Designing an antibody Fv against a mosquito rhodanese domain-containing protein

A helix-borne glutamine, able both to hydrogen-bond and to lie against aromatic rings, sits amid charged and nonpolar neighbours at this site on a rhodanese domain-containing protein from mosquitoes (Culicidae).

The target, possibly a single domain of the protein: MSIATYEEVLDLPNHPEKLLIDVRGVDEVASTGAIPTAINIPLPTVERALQLPADEFKAKYGRDKPTPETEVIFSCKLGGRAQTATNTALGLGFTNAKNYKGSWTEWAAKQGK

The starting Fv: VH: QVQLQESGPGLVKPSETLSLTCTVSGFSISRYFLHWVRQAPGKGLEWLGVIYDDGDTYYNTPFTSRLTISVDTSKNQFSLKLSSVTAADTAVYYCARMYGFALDHWGQGTLVTVSS VL: EIVLTQSPDFQSVTPKEKVTITCRASQSVGSYLHWYQQKPDQSPKLLIKHRSTLASGIPSRFSGSGSGTDFTLTINSLEAEDAATYYCQQGYSSPRTFGQGTKLEIK

A model of the two together, with the target as the first chain:
Amino acid sequence: MSIATYEEVLDLPNHPEKLLIDVRGVDEVASTGAIPTAINIPLPTVERALQLPADEFKAKYGRDKPTPETEVIFSCKLGGRAQTATNTALGLGFTNAKNYKGSWTEWAAKQGK
Amino acid sequence: QVQLQESGPGLVKPSETLSLTCTVSGFSISRYFLHWVRQAPGKGLEWLGVIYDDGDTYYNTPFTSRLTISVDTSKNQFSLKLSSVTAADTAVYYCARMYGFALDHWGQGTLVTVSS
Amino acid sequence: EIVLTQSPDFQSVTPKEKVTITCRASQSVGSYLHWYQQKPDQSPKLLIKHRSTLASGIPSRFSGSGSGTDFTLTINSLEAEDAATYYCQQGYSSPRTFGQGTKLEIK
């Protein structure tokens, strides 16, 4: 199944070829902070964002647009929104999309936050 | 059923503005990226521009000063205006919908001739 | 901007033959390469999206392959109704661009 583990997410700073997308609202991320390497694309905008040309994606989000083969990992607070985003990405042809199901709640707990 | 149909004058005089409307049915235009593409007689396809679901536009480089794409969600229509036309703008004009990176539905096209 | 160059420009073909059309991009487009079919006096029709995914209703004799800069459209057993002009199109970078087209005619 397309599930990413805490250990995979913890290792992301060593994997610049992977992309972590936090689909929480902007205010949620501002209040808690973000998982290292994550970019924030709120769930209502994910489908549009993934269909942008590469140069427009990079201008807006500061990272190279993922290719269909990129391991793209979605997170949110509890994993529900992240699963919706994962399904959206799979439907668009991102075949290596994954849900970090533990999401911010698991991350914060394991980081002592 | 998804349908797109172009409409507008078939003849436009040089230096005037070409104005076309695409009427759509079977989907809400506010949910999709909407494109204009043209084809000069006997030539290939030329991408003109897109209007995104949030109203932003991007125009192909040669057209940035002359092209306006707009949407009227209440009429389920989007439109193209191309100013200062010349004979080189004679073409069949297509509107098209994008989903999943590709133009999955096209209008039937409308020929616009630029002539005195 | 990304230039797409198709080969051949034109090909006269016989039914039941295997036909291959190529599209070369001036720089990598990853897998964001699409193919359209345009029959005489008709609008273009989406044939293959995203390198290799057949659009709805497209016969399985059509297939797509490639990545990066080199892409191929294959028709495994040509039928007379496949006489058309074929265009590749990249959606990777702005502006979106089309290849110049490949016309297939039946002998």

All structures and binding outcomes here are computer predictions, not measurements. The prefixes H: and L: mark the binder's heavy and light chains, and target residues have no prefix. Numbering runs sequentially along each chain. Each candidate is made from, and compared with, the parent, meaning the best design so far.

Is complex formation favoured or disfavoured by H to Q at position L:50? It is predicted to be favoured, and this candidate becomes the parent. In CDR-L2, the histidine grazes P68, whereas the glutamine grazes L92. Elsewhere, H:D54 gains a salt bridge with K60 and H:Y99 settles against E47, while L:Y32 loses its packing with P68 and L:R51 its salt bridge with E69. The benefit may come from this wider rearrangement, since the local contacts explain little.

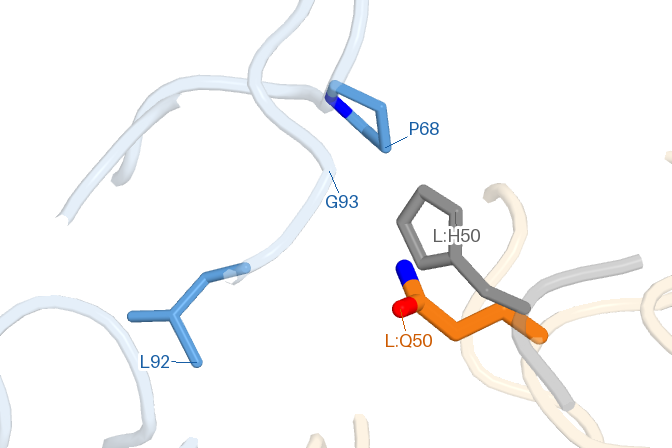
H to Q at position L:50, with the old side chain in gray, the new one in orange, and target residues P68, L92 and G93 in blue. Each close-up shows one of several predicted models, with close polar atoms joined by dashes; the text goes by what most predictions agree on, which may be fewer bonds.

Can you tell whether F to I at position H:33, together with S to D at position L:94, damages the interface? Yes, predicted binding suffers greatly. In the parent, H:F33 of CDR-H1 lies against R48, Q51 and L52, and L:S94 of CDR-L3 hydrogen-bonds to D55 and E56. The candidate cannot be placed reliably on the target. Losing the ring or bringing an acid near acidic residues could each be costly, but their effects cannot be separated.

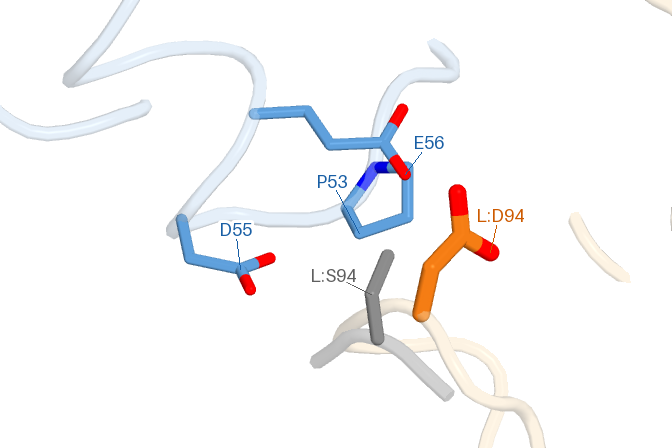
S to D at position L:94, overlaid on the parent's pose beside P53, D55 and E56.

How would Y to E at position L:32 change the interaction? It is predicted to strengthen it, and the replacement is carried forward. The CDR-L1 tyrosine only skims K65, P66, P68 and F94. Glutamate forms a salt bridge with K65, and H:M98 now rests against Q51. A matching charge seems more useful here than a loosely placed ring.

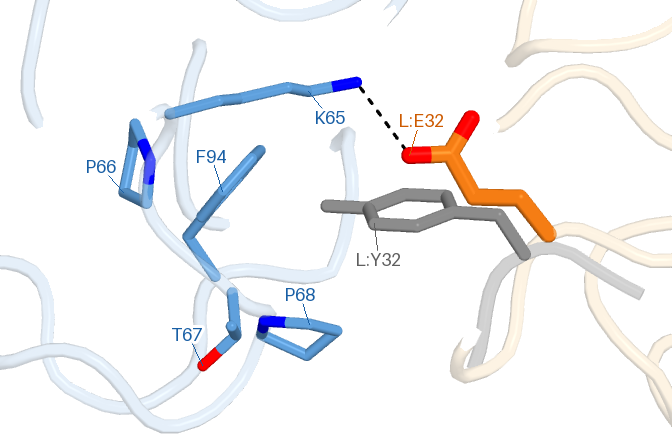
Y to E at position L:32, with K65, P66, T67, P68 and F94.

Does D to I at position H:54 favour or disfavour complex formation? It is computed to disfavour it, so the parent stays. The CDR-H2 aspartate pairs with K60, while isoleucine finds no lasting partner, and the hydrogen bond from H:Y52 to E56 also disappears. The charge pair probably helps hold this loop against the target.

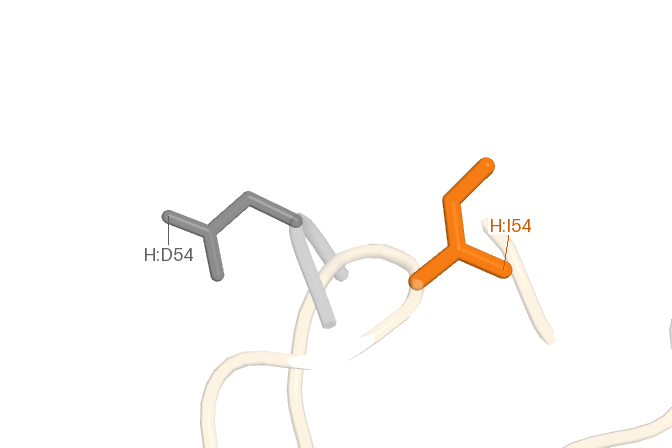
D to I at position H:54, with the parent overlaid on the new pose and no target residue near enough to draw.

Is the interface damaged by Y to K at position H:99 combined with R to L at position L:96? Yes, modelled binding is far poorer. H:Y99 in CDR-H3 packs against E47 and hydrogen-bonds to it, but lysine, despite its opposite charge to E47, merely brushes Q51. In CDR-L3, leucine scarcely reaches P53, where the arginine rests. The H:Y52 bond to E56 is lost too, as is the packing of H:M98 with Q51 and L:S94 with E56. Either replacement could be responsible.

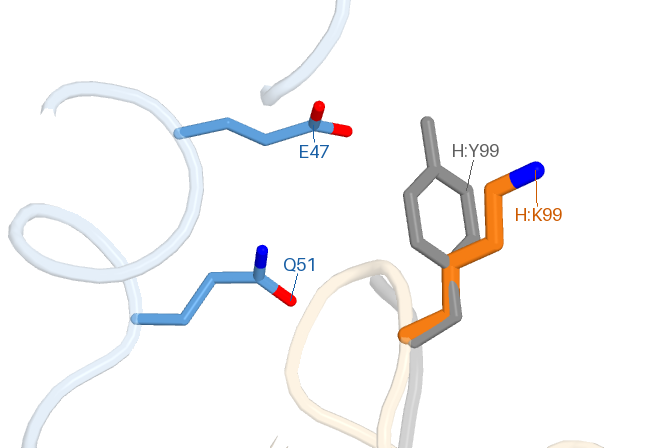
Y to K at position H:99, with E47 and Q51.

What would D to G at position H:53 do to the interaction? The prediction is little change, and the parent is retained. The CDR-H2 aspartate lies against R48 and forms a salt bridge with it, while glycine makes no persistent contact. However, the backbone of H:S30 picks up a hydrogen bond to R48, which may offset the loss.

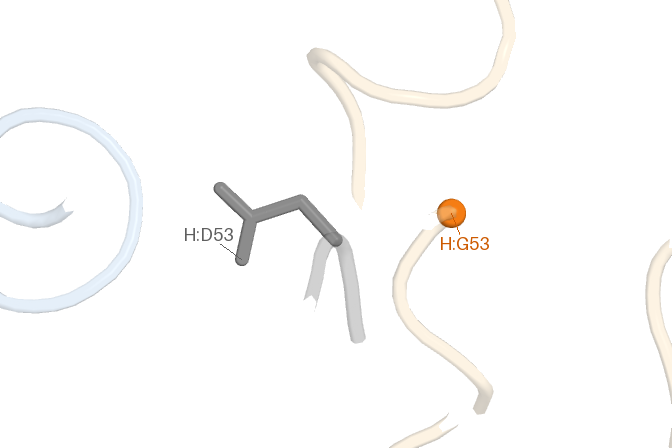
D to G at position H:53, with the parent overlaid on the new pose and no target residue within drawing range.

Is complex formation favoured or disfavoured by Y to K at position H:58 plus G to S at position L:91? It is predicted to be favoured, and both replacements enter the parent. The CDR-H2 tyrosine only grazes E56, whereas lysine packs against it, and L:S94 gives up its own packing there. Position L:91 in CDR-L3 stays in faint contact with P53. A positive side chain plausibly suits the acidic E56, but no salt bridge appears, and neither replacement can be credited alone.

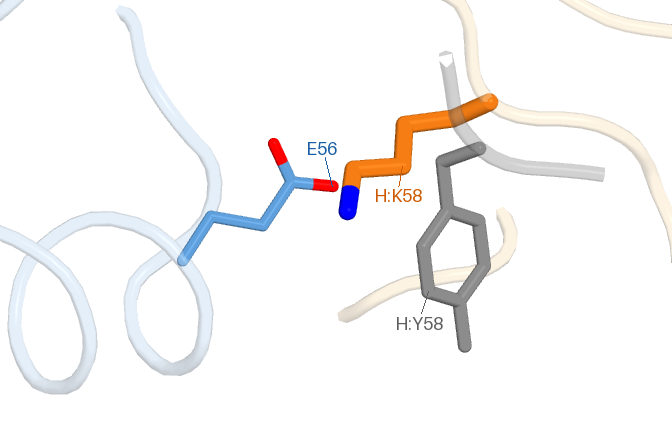
Y to K at position H:58, with E56.

Can you tell whether F to D at position H:101, along with T to K at position L:53, harms the interface? Yes, binding is expected to suffer badly. H:F101 in CDR-H3 nestles against L50, Q51 and F94, with a backbone hydrogen bond to Q51. Aspartate trades these for a salt bridge with K65, while H:Y99 loses E47 and L:S94 loses its bond to D55. In CDR-L2, lysine brushes G93 where threonine has no stable contact. The missing ring is the likelier cause, though this pair alone cannot establish that.

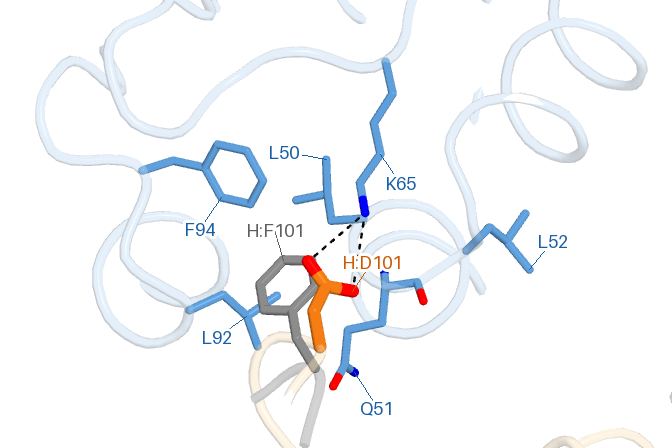
F to D at position H:101, with L50, Q51, L52, K65, L92 and F94.

How would Y to L at position L:92 and S to R at position L:94 change the interaction? Together they are predicted to weaken it greatly. Leucine preserves the tyrosine's packing and backbone-to-backbone hydrogen bond with A54. Arginine replaces the serine's hydrogen bonds to D55 and E56 with salt bridges, and lies against E56. These CDR-L3 contacts look attractive and do not explain the result.

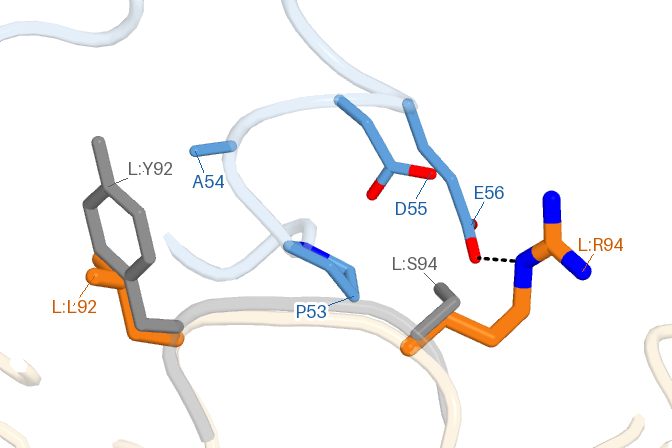
S to R at position L:94 and Y to L at position L:92, with P53, A54, D55 and E56.

Do Y to H at position H:52 and F to Y at position H:101 favour or disfavour the complex? They strongly disfavour it in the prediction. H:Y52 in CDR-H2 rests on L52 and E56 and hydrogen-bonds to the latter, while histidine only skims these and R48. Tyrosine at H:101 bonds to the L50 backbone and stays against Q51, but loses the packing with L50 and F94 and the backbone bond to Q51. H:Y99 also stops packing against E47. Aromatic character alone is apparently insufficient in at least one of these positions.

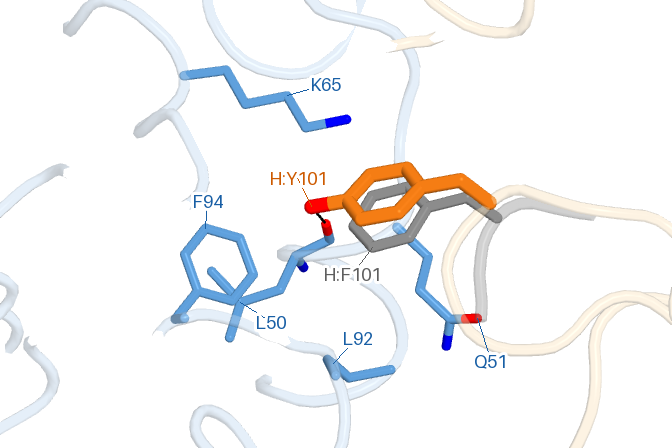
F to Y at position H:101, with L50, Q51, K65, L92 and F94.

Does E to F at position L:32 damage the interface? Yes, predicted binding suffers, and glutamate stays. Phenylalanine lies against K65 and P68 but cannot form the salt bridge to K65. With both tyrosine and phenylalanine faring worse than glutamate, charge pairing is the likely advantage here.

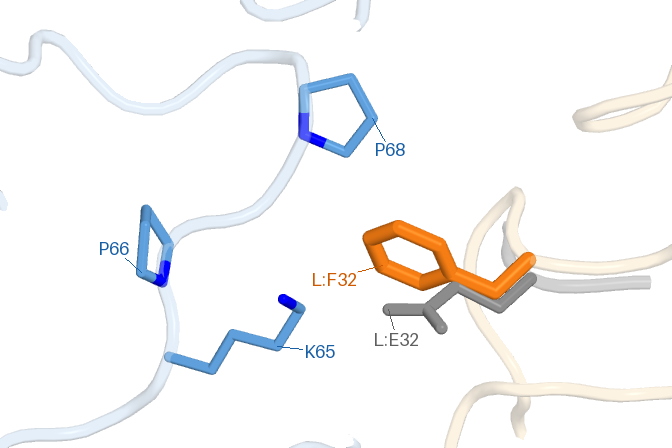
E to F at position L:32, with K65, P66 and P68.

How would the interaction respond to F to E at position H:33 with F to L at position H:101? It is computed to become much weaker. Glutamate makes only glancing contact with R48, Q51 and L52, which H:F33 covers. Leucine at H:101 still meets Q51, but without the backbone bond or the packing with L50 and F94. Reduced packing around Q51 probably matters, although each replacement's share is unknown.

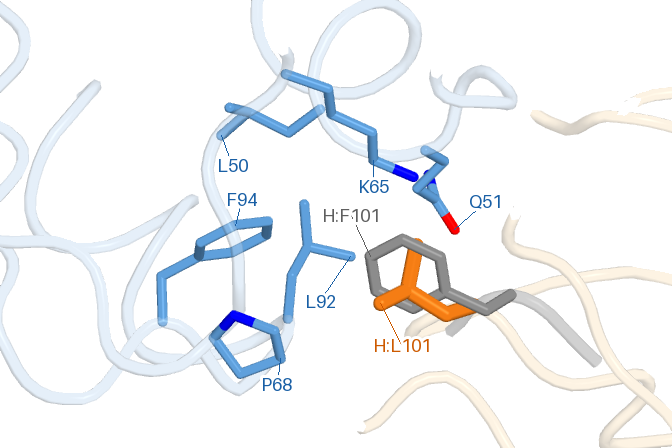
F to L at position H:101, with L50, Q51, K65, P68, L92 and F94.

Is complex formation favoured or disfavoured by T to K at position L:53 alone? Neither, as predicted binding is about the same, and the replacement is not kept. Threonine has no regular partner, and lysine just reaches L92 and G93. This position appears peripheral, which points to H:D101 as the problem in the earlier pairing.

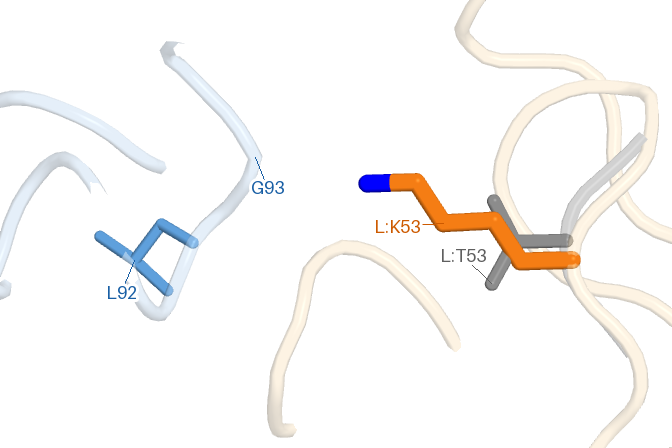
T to K at position L:53, with L92 and G93.

Would you expect S to I at position L:31 to damage the interface? No, modelled binding holds about level, and the parent is unchanged. The CDR-L1 serine grazes P68, while isoleucine sits more fully against it, and L:S94 regains packing with E56. Extra contact at this target loop seems to add little.

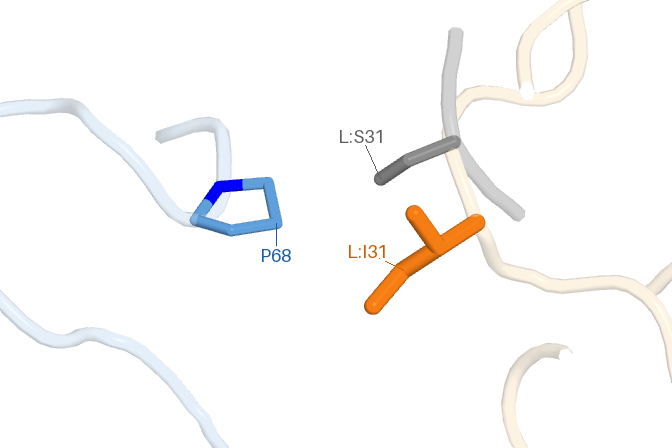
S to I at position L:31, with P68.

How would Y to R at position H:52 and D to K at position H:53 alter the interaction? They are predicted to weaken it severely. The parent's tyrosine engages L52 and E56, and its aspartate pairs with R48. No dependable arrangement emerges for the candidate, so its contacts are unknown. Because glycine is tolerated at H:53, losing that salt bridge is unlikely to be the whole cause. Removing the tyrosine or placing positive charges near R48 may matter more.

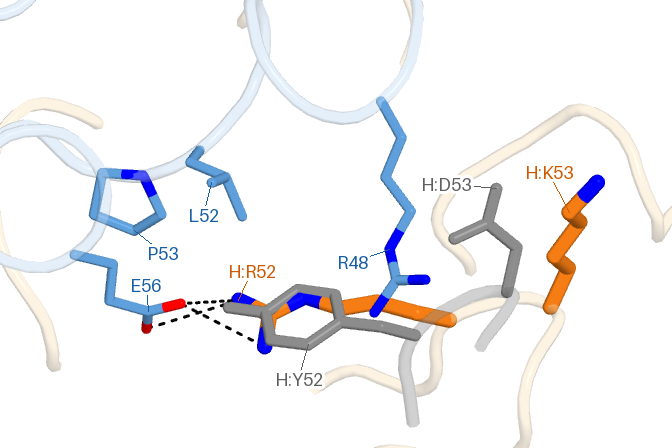
Y to R at position H:52 and D to K at position H:53, with R48, L52, P53 and E56.

Does F to D at position H:101 on its own favour or disfavour complex formation? It is predicted to disfavour it strongly, and the parent stands. Again, a salt bridge with K65 replaces the contacts with L50, Q51 and F94. H:Y99 leaves E47 for G91, and L:S94 loses its backbone bond to D55. This replacement is enough for a large loss, suggesting that a new charge pair cannot substitute for a ring seated on the nonpolar patch.

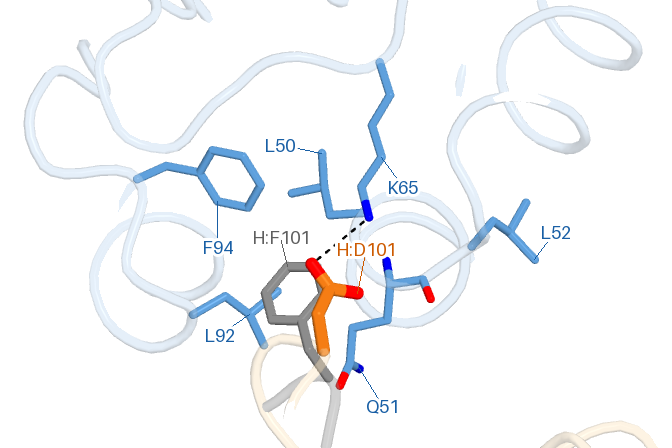
F to D at position H:101 as a single replacement, with L50, Q51, L52, K65, L92 and F94.

The best design overall carries H to Q at position L:50, Y to E at position L:32, Y to K at position H:58 and G to S at position L:91. Its predicted binding is far better than that of the starting Fv, with moderate confidence in the modelled interface.

Its sequence: VH: QVQLQESGPGLVKPSETLSLTCTVSGFSISRYFLHWVRQAPGKGLEWLGVIYDDGDTKYNTPFTSRLTISVDTSKNQFSLKLSSVTAADTAVYYCARMYGFALDHWGQGTLVTVSS VL: EIVLTQSPDFQSVTPKEKVTITCRASQSVGSELHWYQQKPDQSPKLLIKQRSTLASGIPSRFSGSGSGTDFTLTINSLEAEDAATYYCQQSYSSPRTFGQGTKLEIK

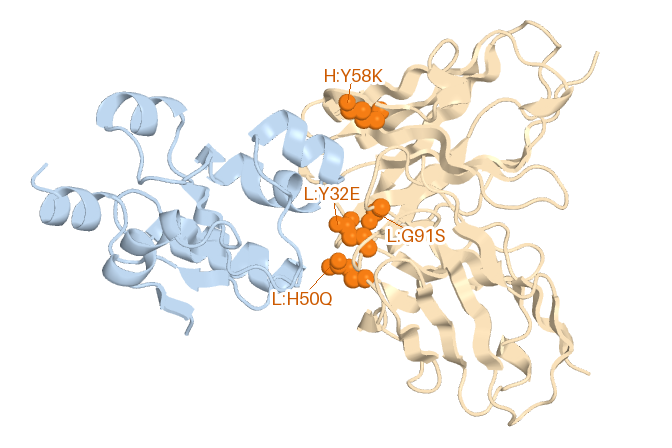
The whole final complex, with the target in pale blue, the binder in pale orange, and side chains that differ from the start as orange spheres.

The predictions favour a binder that surrounds Q51 with aromatic packing. The clearest case is phenylalanine at H:101, which also reaches L50 and F94. H:F33 lies over R48, Q51 and L52, while H:Y52 and H:Y99 combine packing with hydrogen bonds to E56 and E47, respectively. The evidence for keeping these other rings comes only from paired replacements. H:M98 and the backbone of H:G100 complete the hold on Q51.

Around this centre, the predictions favour acidic side chains at L:32, facing K65, and at H:54, which pairs with R48 in the final model and K60 in an earlier parent. They also favour glutamine at L:50, which ends up bonded to the L92 backbone, and H:K58 beside E56 in combination with L:S91. In CDR-L3, L:R96, L:Y92 and the small, polar L:S94 follow the target from P53 to E56.

The changes to avoid are an acid at H:101, a hydrophobic side chain in place of the acids at L:32 or H:54, and positive charges at H:52 and H:53 together. Both candidates with a charge at L:94 also fare poorly, though each carries another replacement. H:G53, L:K53 and L:I31 are tolerated, without any predicted gain.